# Building a Nanobody Interface on an Archaeal SRP19 Protein

The target was the 19 kDa protein of the signal recognition particle from Archaea, a small protein that helps assemble the particle by binding its RNA. The chain used here may be only one domain of it. Target sequence: MRDHSKWVIWPEYLDARRSRKEGRRVPLNLAIPKPTIKEIIKSAKMLDLNPVYVEDKKYPKNWWASKGLVLVDKKASKEKILKMIAQKIRELRST

The site lay across several strands and the loops around them. It offered a greasy patch (Val8, Trp10, Val52, Val54, Leu69, Leu71), basic residues (Arg2, Lys6, Lys45, Lys57) and acidic ones (Asp3, Glu12, Glu55, Asp73). A binder therefore had to satisfy both oil and charge.

The binder was a nanobody, a single antibody domain that reads its target mainly through three loops, CDR1 to CDR3, held on a framework. Residues are numbered straight along each chain, not by an antibody scheme. Starting sequence: QVQLQESGGGLEQPGGSLRLSCATSGVPVSELVVGWYRQAPGKQRELVATFYRRGFTDYADFVEGRFTISRDNAKNTVYLQMNGLRPEDTAVYYCHAVLRLPGSGRVENYWGQGTQVTVSS

Predicted starting complex, target first:
Amino acid sequence: MRDHSKWVIWPEYLDARRSRKEGRRVPLNLAIPKPTIKEIIKSAKMLDLNPVYVEDKKYPKNWWASKGLVLVDKKASKEKILKMIAQKIRELRST
Amino acid sequence: QVQLQESGGGLEQPGGSLRLSCATSGVPVSELVVGWYRQAPGKQRELVATFYRRGFTDYADFVEGRFTISRDNAKNTVYLQMNGLRPEDTAVYYCHAVLRLPGSGRVENYWGQGTQVTVSS
């Protein structure tokens, strides 16, 4: 089955500084403080998710920081993908 | 409504070149994030290259400097220049565009019909 649609990944979904009511979507023990778009893209590339960044027009000078969103392939449930990306970012930060 | 039309595919020999075009309509191409994907038979679709609205580009590692994505705003067209073609590059190449809708954070994804690239061994 070819599914060409994508999941929208907002950085706040992964952000340890945010509560679930504030937008976090992964368990706190997997979350990362201040996740950046660059980290999400790098992690998604390593997971073969074909990431595409979509900048926030309000903040165009900082497109690589924590502003905007990333689209990724629907290779698994959104929850599983968010956890995989979060784990990969944690691995990247520890090396 | 955004529409995408690919062209420029064909048959080439290893080491040859092709230039793919993605003509866009419905909005200025400068409002879109445009990319090329490819899919070989029995394989998953994979991202080849992306041209971001601000002019930054990104490439898959397998491109290895052989392809160049570019945008011509006056012609409302994105190109993929493919040099050093290999049999592994044989696939259907799809143009993909993302439009971010104002005021909602909602995005729309658009796909072309694809253009066949065949590199004979």

At the outset, the binder's CDR2 reached Tyr53, Glu55, Pro60 and Trp63 on the target, while its CDR3 covered Val54, Leu69 and Leu71. Framework residues touched His4, Lys6 and Asn50.

Every structure and every binding effect described here came out of a model, and none should be taken as a laboratory result. Each step altered the best design so far, called the parent.

## Step 1: Lysine in place of Arg53, asparagine in place of Val98

One replacement fell in CDR2 and the other in CDR3. Together they were predicted to diminish binding severely, so the parent stayed as it was. Arg53 had hydrogen-bonded to the backbone of the target's Glu55 and rested against Glu55 and Lys57; Val98 had sat on Leu71. The model placed neither new side chain reliably. Polar asparagine was probably a poor match for greasy Leu71, but the two effects could not be separated.

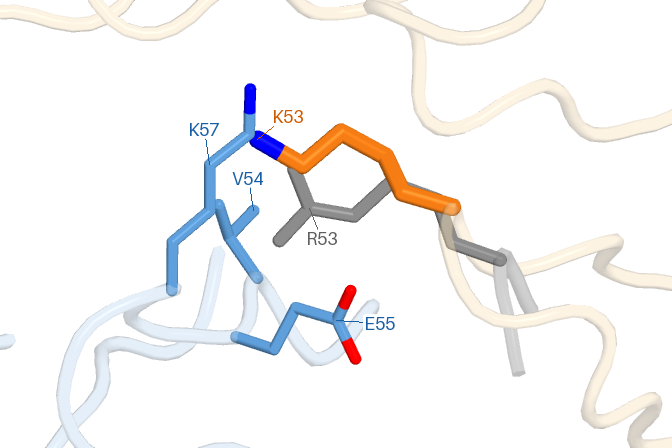
Lysine in place of Arg53, with the old side chain in gray, the new one in orange and the target's Val54, Glu55 and Lys57 in blue. These views use one predicted model apiece and draw its polar contacts as dashes; the description keeps to bonds found in a majority of the models.

## Step 2: Threonine in place of Arg100

This single CDR3 replacement was expected to make a much weaker binder, and it was not kept. Arg100 had lain along the target's Val54 and bonded to the backbone of Glu55. Threonine is shorter and uncharged, so it could probably not replace that reach, though its own position was not modelled with confidence.

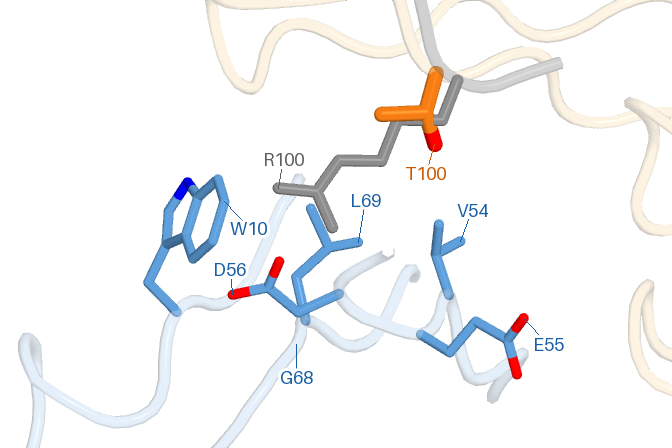
Threonine in place of Arg100, near the target's Trp10, Val54, Glu55 and Leu69.

## Step 3: Lysine in place of Arg54, isoleucine in place of Val107

The pair, one in CDR2 and one in CDR3, was predicted to be neutral, and the parent was retained. Lys54 still rested on the target's Glu55 but gave up the hydrogen bond to the backbone of Pro60. Ile107 kept Leu69 and also reached Leu71. Both replacements preserved the character of the original, positive in one case and greasy in the other, which may be why little changed.

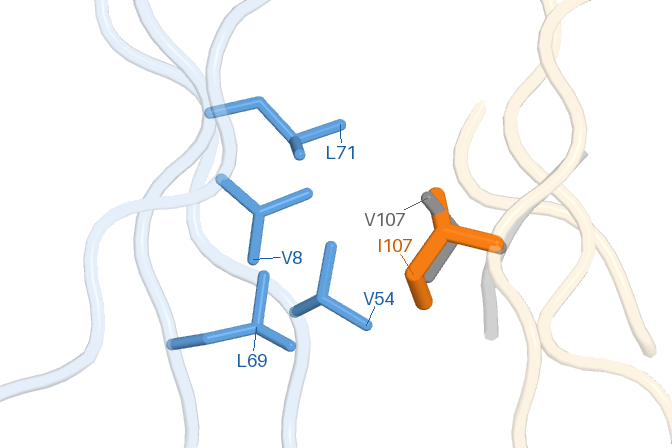
Isoleucine in place of Val107, beside the target's Val8, Val54, Leu69 and Leu71.

## Step 4: Tyrosine in place of Phe56

Here a CDR2 phenylalanine gained a hydroxyl group. The variant underperformed the parent in silico and was set aside. Phe56 had packed against the target's Trp63, whereas the tyrosine could not be placed with confidence. The added polar group was perhaps unwelcome beside that large aromatic residue.

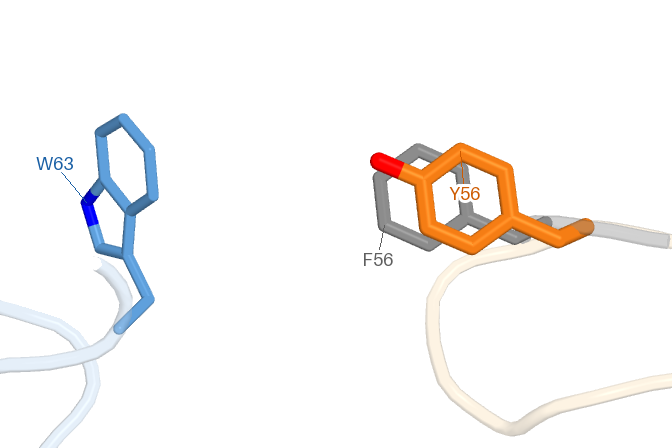
Tyrosine in place of Phe56, facing the target's Trp63.

## Step 5: Arginine in place of Gly105

Glycine has no side chain to offer, and at this CDR3 position it only grazed the target's Trp10 and Leu69. The replacement was predicted to improve binding, and it became the new parent. Arg105 lay against Trp10 and formed a salt bridge with Glu12. Since this was the only edit, the gain could be assigned to it, most likely through the new pairing of opposite charges.

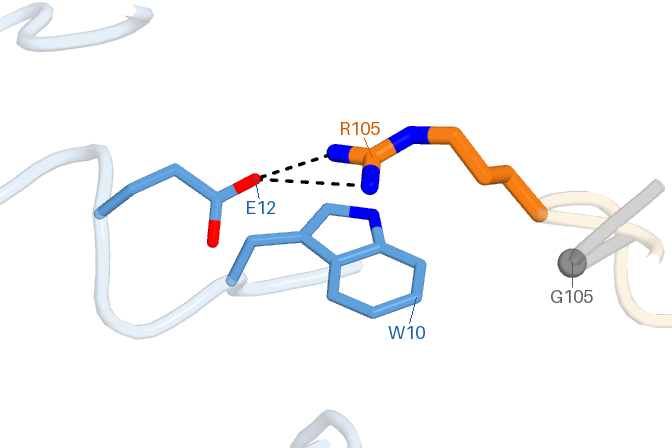
Arginine in place of Gly105, with the target's Trp10 and Glu12.

## Step 6: Phenylalanine in place of His96, lysine in place of Arg100

Both replacements were in CDR3. The variant outperformed the parent in silico and took its place. His96 had made no lasting contact, while Phe96 settled on the target's Val52, a sensible match of greasy surfaces. Lys100 kept Val54 and Leu69 but lost the hydrogen bond to the backbone of Glu55. The share owed to each replacement remained unknown.

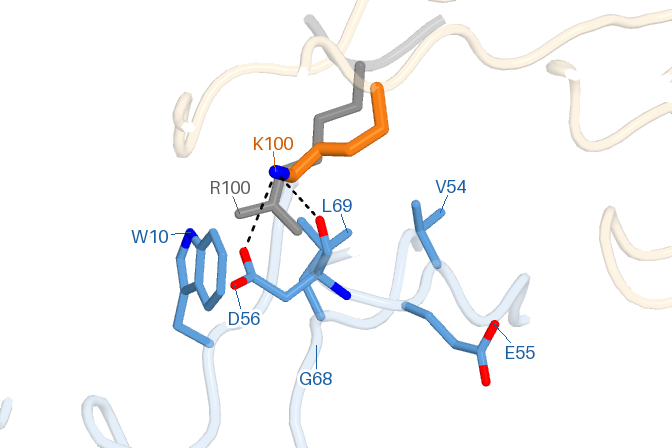
Lysine in place of Arg100, near the target's Trp10, Val54, Glu55 and Leu69.

## Step 7: Valine in place of Arg54, tyrosine in place of Val107

This CDR2 and CDR3 pair was predicted to be strongly deleterious, and the parent was unchanged. Arg54 had by now formed a salt bridge with the target's Glu55. Valine carries no charge and could not keep it, though its backbone bonded to Glu55 and its side chain met Tyr59. Tyr107 left Leu69 for Val8 and Leu71. Either replacement could have carried the loss.

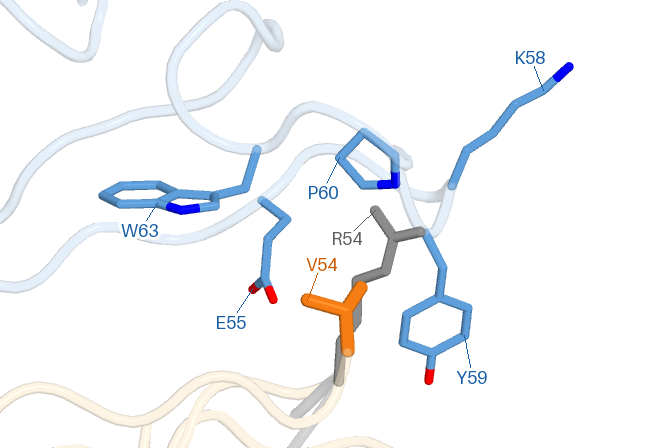
Valine in place of Arg54, with the target's Glu55, Tyr59, Pro60 and Trp63.

## Step 8: Leucine in place of Arg105, glutamate in place of Tyr110

With these two CDR3 replacements, the design was expected to be a far weaker binder, and it was dropped. Leu105 still touched the target's Trp10, but an uncharged side chain could not hold the salt bridge with Glu12. Tyr110 had rested on Arg2; Glu110 found no lasting partner. The first loss offers a likely reason, without ruling out the second.

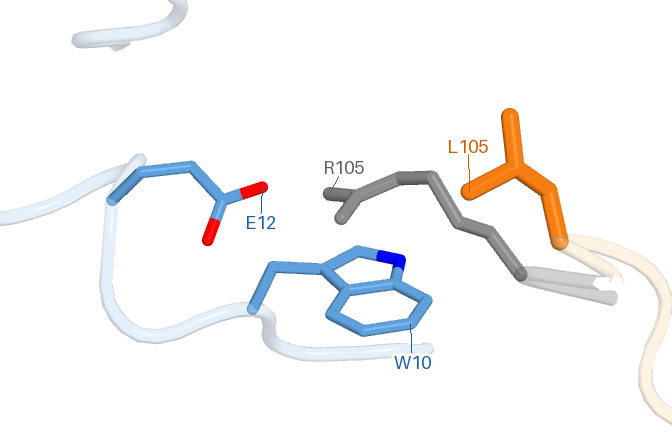
Leucine in place of Arg105, with the target's Trp10 and Glu12.

## Step 9: Methionine in place of Phe56, isoleucine in place of Val98, leucine in place of Pro102, glutamate in place of Asn109

One CDR2 and three CDR3 replacements arrived together. The set was predicted to be beneficial and became the parent. Ile98 stayed on the target's Leu71. Met56 and Leu102 made no lasting contact. Glu109 changed most: it kept the backbone pairing with Asp3 that Asn109 had made, and added hydrogen bonds to Ser5 and contact with Lys6. That polar network may explain the gain, even with Glu109 close to the like-charged Asp3, but no single replacement was isolated.

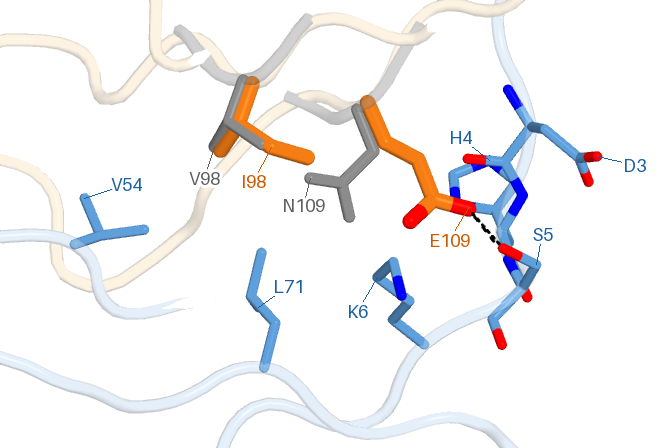
Glutamate in place of Asn109 and isoleucine in place of Val98, with the target's Asp3, Ser5, Lys6 and Leu71.

## Step 10: Isoleucine in place of Thr50, histidine in place of Tyr52, serine in place of Phe96, glutamine in place of Lys100

Two CDR2 and two CDR3 residues changed. The variant was predicted to impair binding heavily, so the parent stood. Ile50 gained contact with the target's Val52, and His52 preserved the contacts of Tyr52 with Tyr53. Ser96, however, lost Val52, and Gln100 left Val54 and Leu69, with only its backbone bonding to Lys57. Small, polar serine was probably a poor stand-in for phenylalanine, though four edits blur the cause.

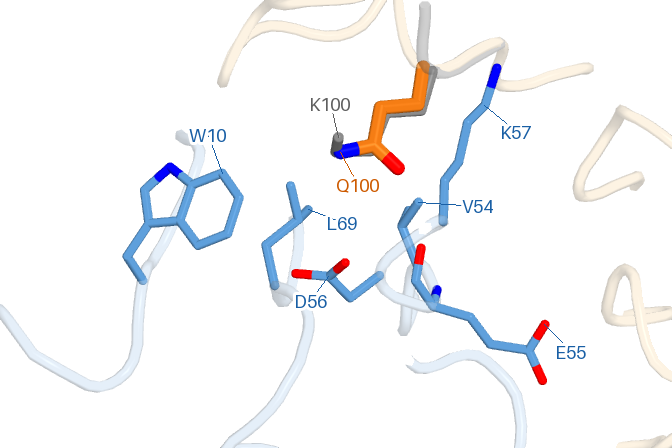
Glutamine in place of Lys100, near the target's Trp10, Val54, Glu55, Lys57 and Leu69.

## Step 11: Glycine in place of Ile98

A lone replacement in CDR3 stripped away a greasy side chain. It underperformed the parent in silico by a wide margin and was rejected. Ile98 had covered the target's Leu71, and glycine had nothing to put there. Phe96 moved onto Leu71, yet Tyr37 in the framework lost its packing on Lys6 and Asp73. The missing greasy bulk is the likeliest reason.

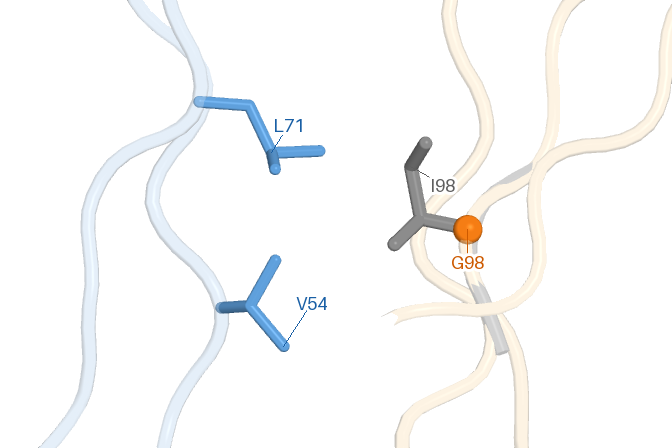
Glycine in place of Ile98, beside the target's Val54 and Leu71.

## Step 12: Aspartate in place of Glu31, arginine in place of Glu109

One replacement was in CDR1, the other in CDR3. Binding was predicted to diminish sharply, and the parent remained. Glu31 had formed a salt bridge with the target's Lys57, which the shorter aspartate did not keep. Arg109 held Asp3 through the backbone pairing but lost the hydrogen bonds to Ser5. Placing a positive charge near Asp3 was evidently not enough to rescue the pair.

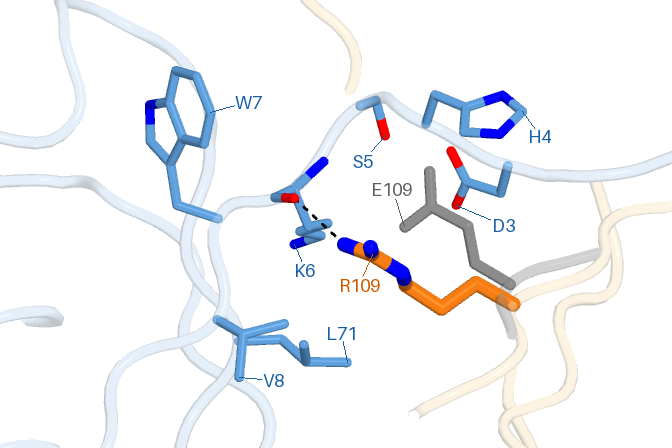
Arginine in place of Glu109, with the target's Asp3, Ser5, Lys6 and Leu71.

## Step 13: Proline in place of Arg53, glycine in place of Arg106

These CDR2 and CDR3 replacements each removed a positive charge. The result was expected to be a stronger binder and became the parent. Arg53 had bonded to the backbone of the target's Glu55 but sat close to like-charged Lys57; Pro53 made no lasting contact. Arg106 had touched nothing steadily, and neither did Gly106. Relief from repulsion at Lys57 is a possible reason, but the contacts do not settle it.

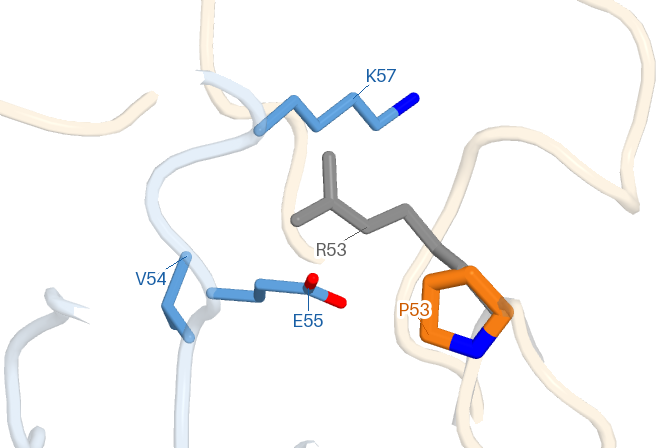
Proline in place of Arg53, near the target's Val54, Glu55 and Lys57.

## Step 14: Aspartate in place of Arg105, histidine in place of Glu109

For this CDR3 pair, the prediction was strongly deleterious, and the parent was kept. Asp105 barely met the target's Trp10 and, being negative, could not pair with Glu12. His109 retained Asp3 and Lys6 but lost the hydrogen bonds to Ser5. The reversed charge at position 105 was probably harmful, though the contribution of His109 was not separated from it.

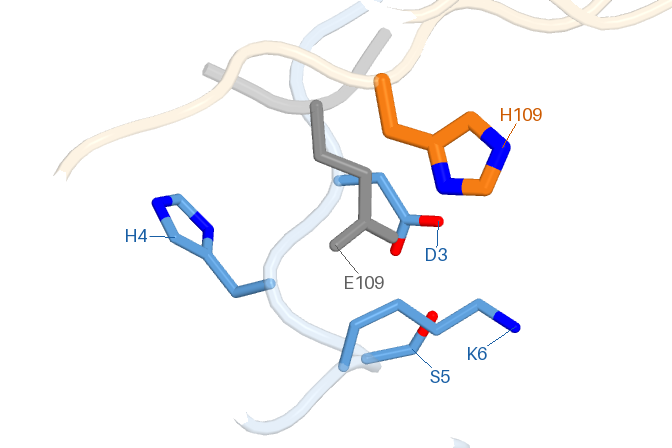
Histidine in place of Glu109, with the target's Asp3, His4, Ser5 and Lys6.

## Step 15: Lysine in place of Asp58, arginine in place of Lys100

One CDR2 and one CDR3 residue changed, and the variant was predicted to be a much weaker binder. The parent was not replaced. Asp58 had formed a salt bridge with the target's Lys45; a lysine there would set like charges against each other, a plausible cause. Lys100 had lain against Trp10, Val54 and Leu69. Neither new side chain was placed reliably, so the effect of Arg100 stayed open.

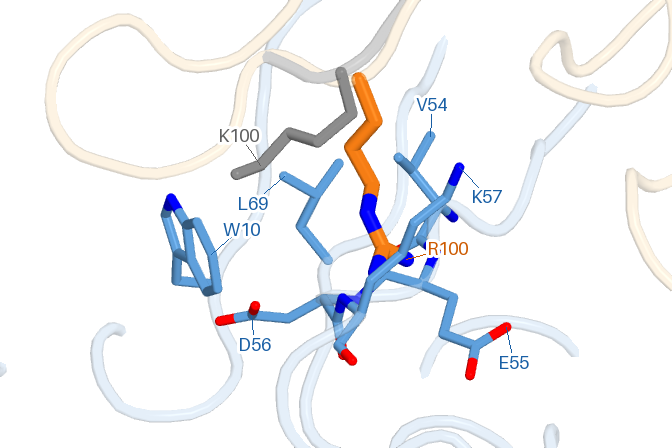
Arginine in place of Lys100, laid onto the earlier design's pose near the target's Trp10, Val54, Glu55 and Leu69.

## Step 16: Valine in place of Arg54

This CDR2 replacement was made alone. It was predicted to impair binding, and the parent held. Arg54 had formed a salt bridge with the target's Glu55, bonded to the backbone of Pro60 and packed on that proline. Valine only grazed Glu55. Loss of the positive charge is the simplest explanation.

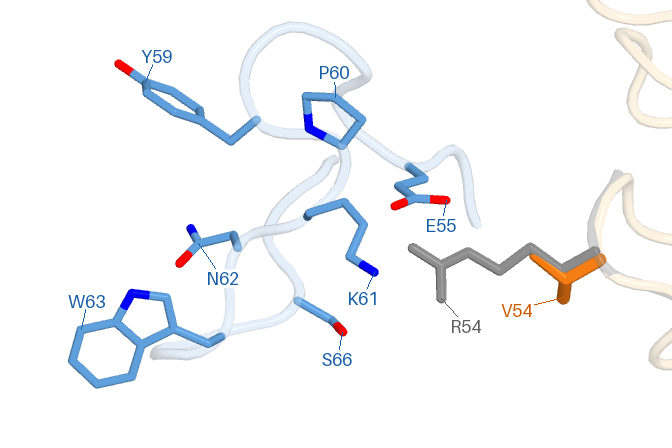
Valine in place of Arg54, with the target's Glu55, Tyr59, Pro60 and Trp63.

## Step 17: Tryptophan in place of Asp58, arginine in place of Tyr110

The last pair joined CDR2 and CDR3. It was expected to bind far more weakly than the parent and was discarded. Tryptophan could not supply the negative charge that Asp58 had offered the target's Lys45. Arg110 replaced an aromatic ring resting on Arg2 with a side chain of the same charge as Arg2. Both are plausible faults, but neither pose was trustworthy.

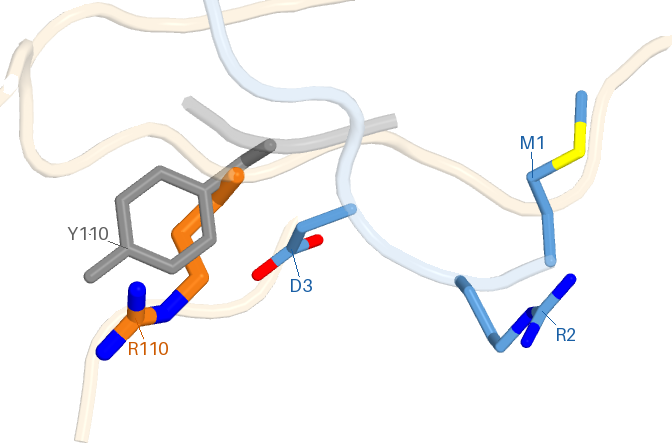
Arginine in place of Tyr110, with the target's Met1, Arg2 and Asp3.

## The best design

The parent set in step 13 finished as the overall best and was predicted to bind far more strongly than the starting design. It carried Pro53, Met56, Phe96, Ile98, Lys100, Leu102, Arg105, Gly106 and Glu109. In its final model, Met56 did rest on the target's Trp63. Final sequence: QVQLQESGGGLEQPGGSLRLSCATSGVPVSELVVGWYRQAPGKQRELVATFYPRGMTDYADFVEGRFTISRDNAKNTVYLQMNGLRPEDTAVYYCFAILKLLGSRGVEEYWGQGTQVTVSS

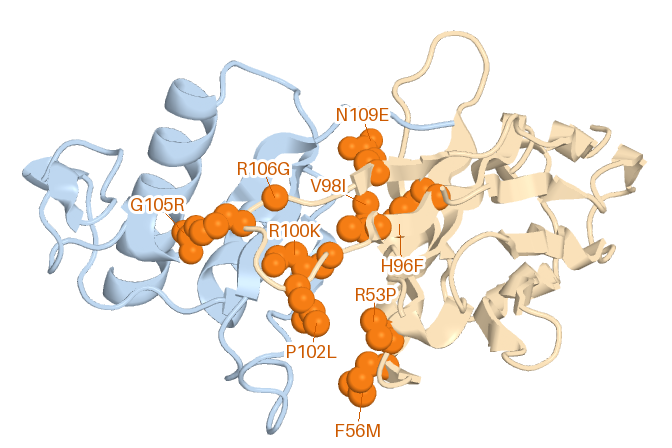
The whole final complex, with the target in pale blue, the binder in pale orange and the side chains that differ from the start as orange spheres.

## What this target wants from a binder

The predictions favor a greasy CDR3 core. Position 98 needs a branched, greasy side chain for the target's Leu71; glycine alone was costly there. Position 107 tolerated valine or isoleucine, and phenylalanine at 96 suits Val52, though that gain was shared with another edit.

Around the core, charges should be matched. Arginine at 105 has the clearest support, facing Glu12. A positive residue at 54 suits Glu55, and valine there was worse even by itself. Aspartate at 58 pairs with Lys45, and both departures from it fared badly, always in company. At 100, threonine alone failed and lysine served well; whether arginine would still do in the final design is unresolved.

Glutamate at 109 appears useful for its bonds around Ser5, and tyrosine at 110 for its contact with Arg2, but both rest on combined edits. At 56, a nonpolar side chain is favored over tyrosine.

What to avoid, on these predictions, is polar or missing bulk over Leu71, lost or reversed charge opposite Glu12, and loss of the negative charge facing Lys45.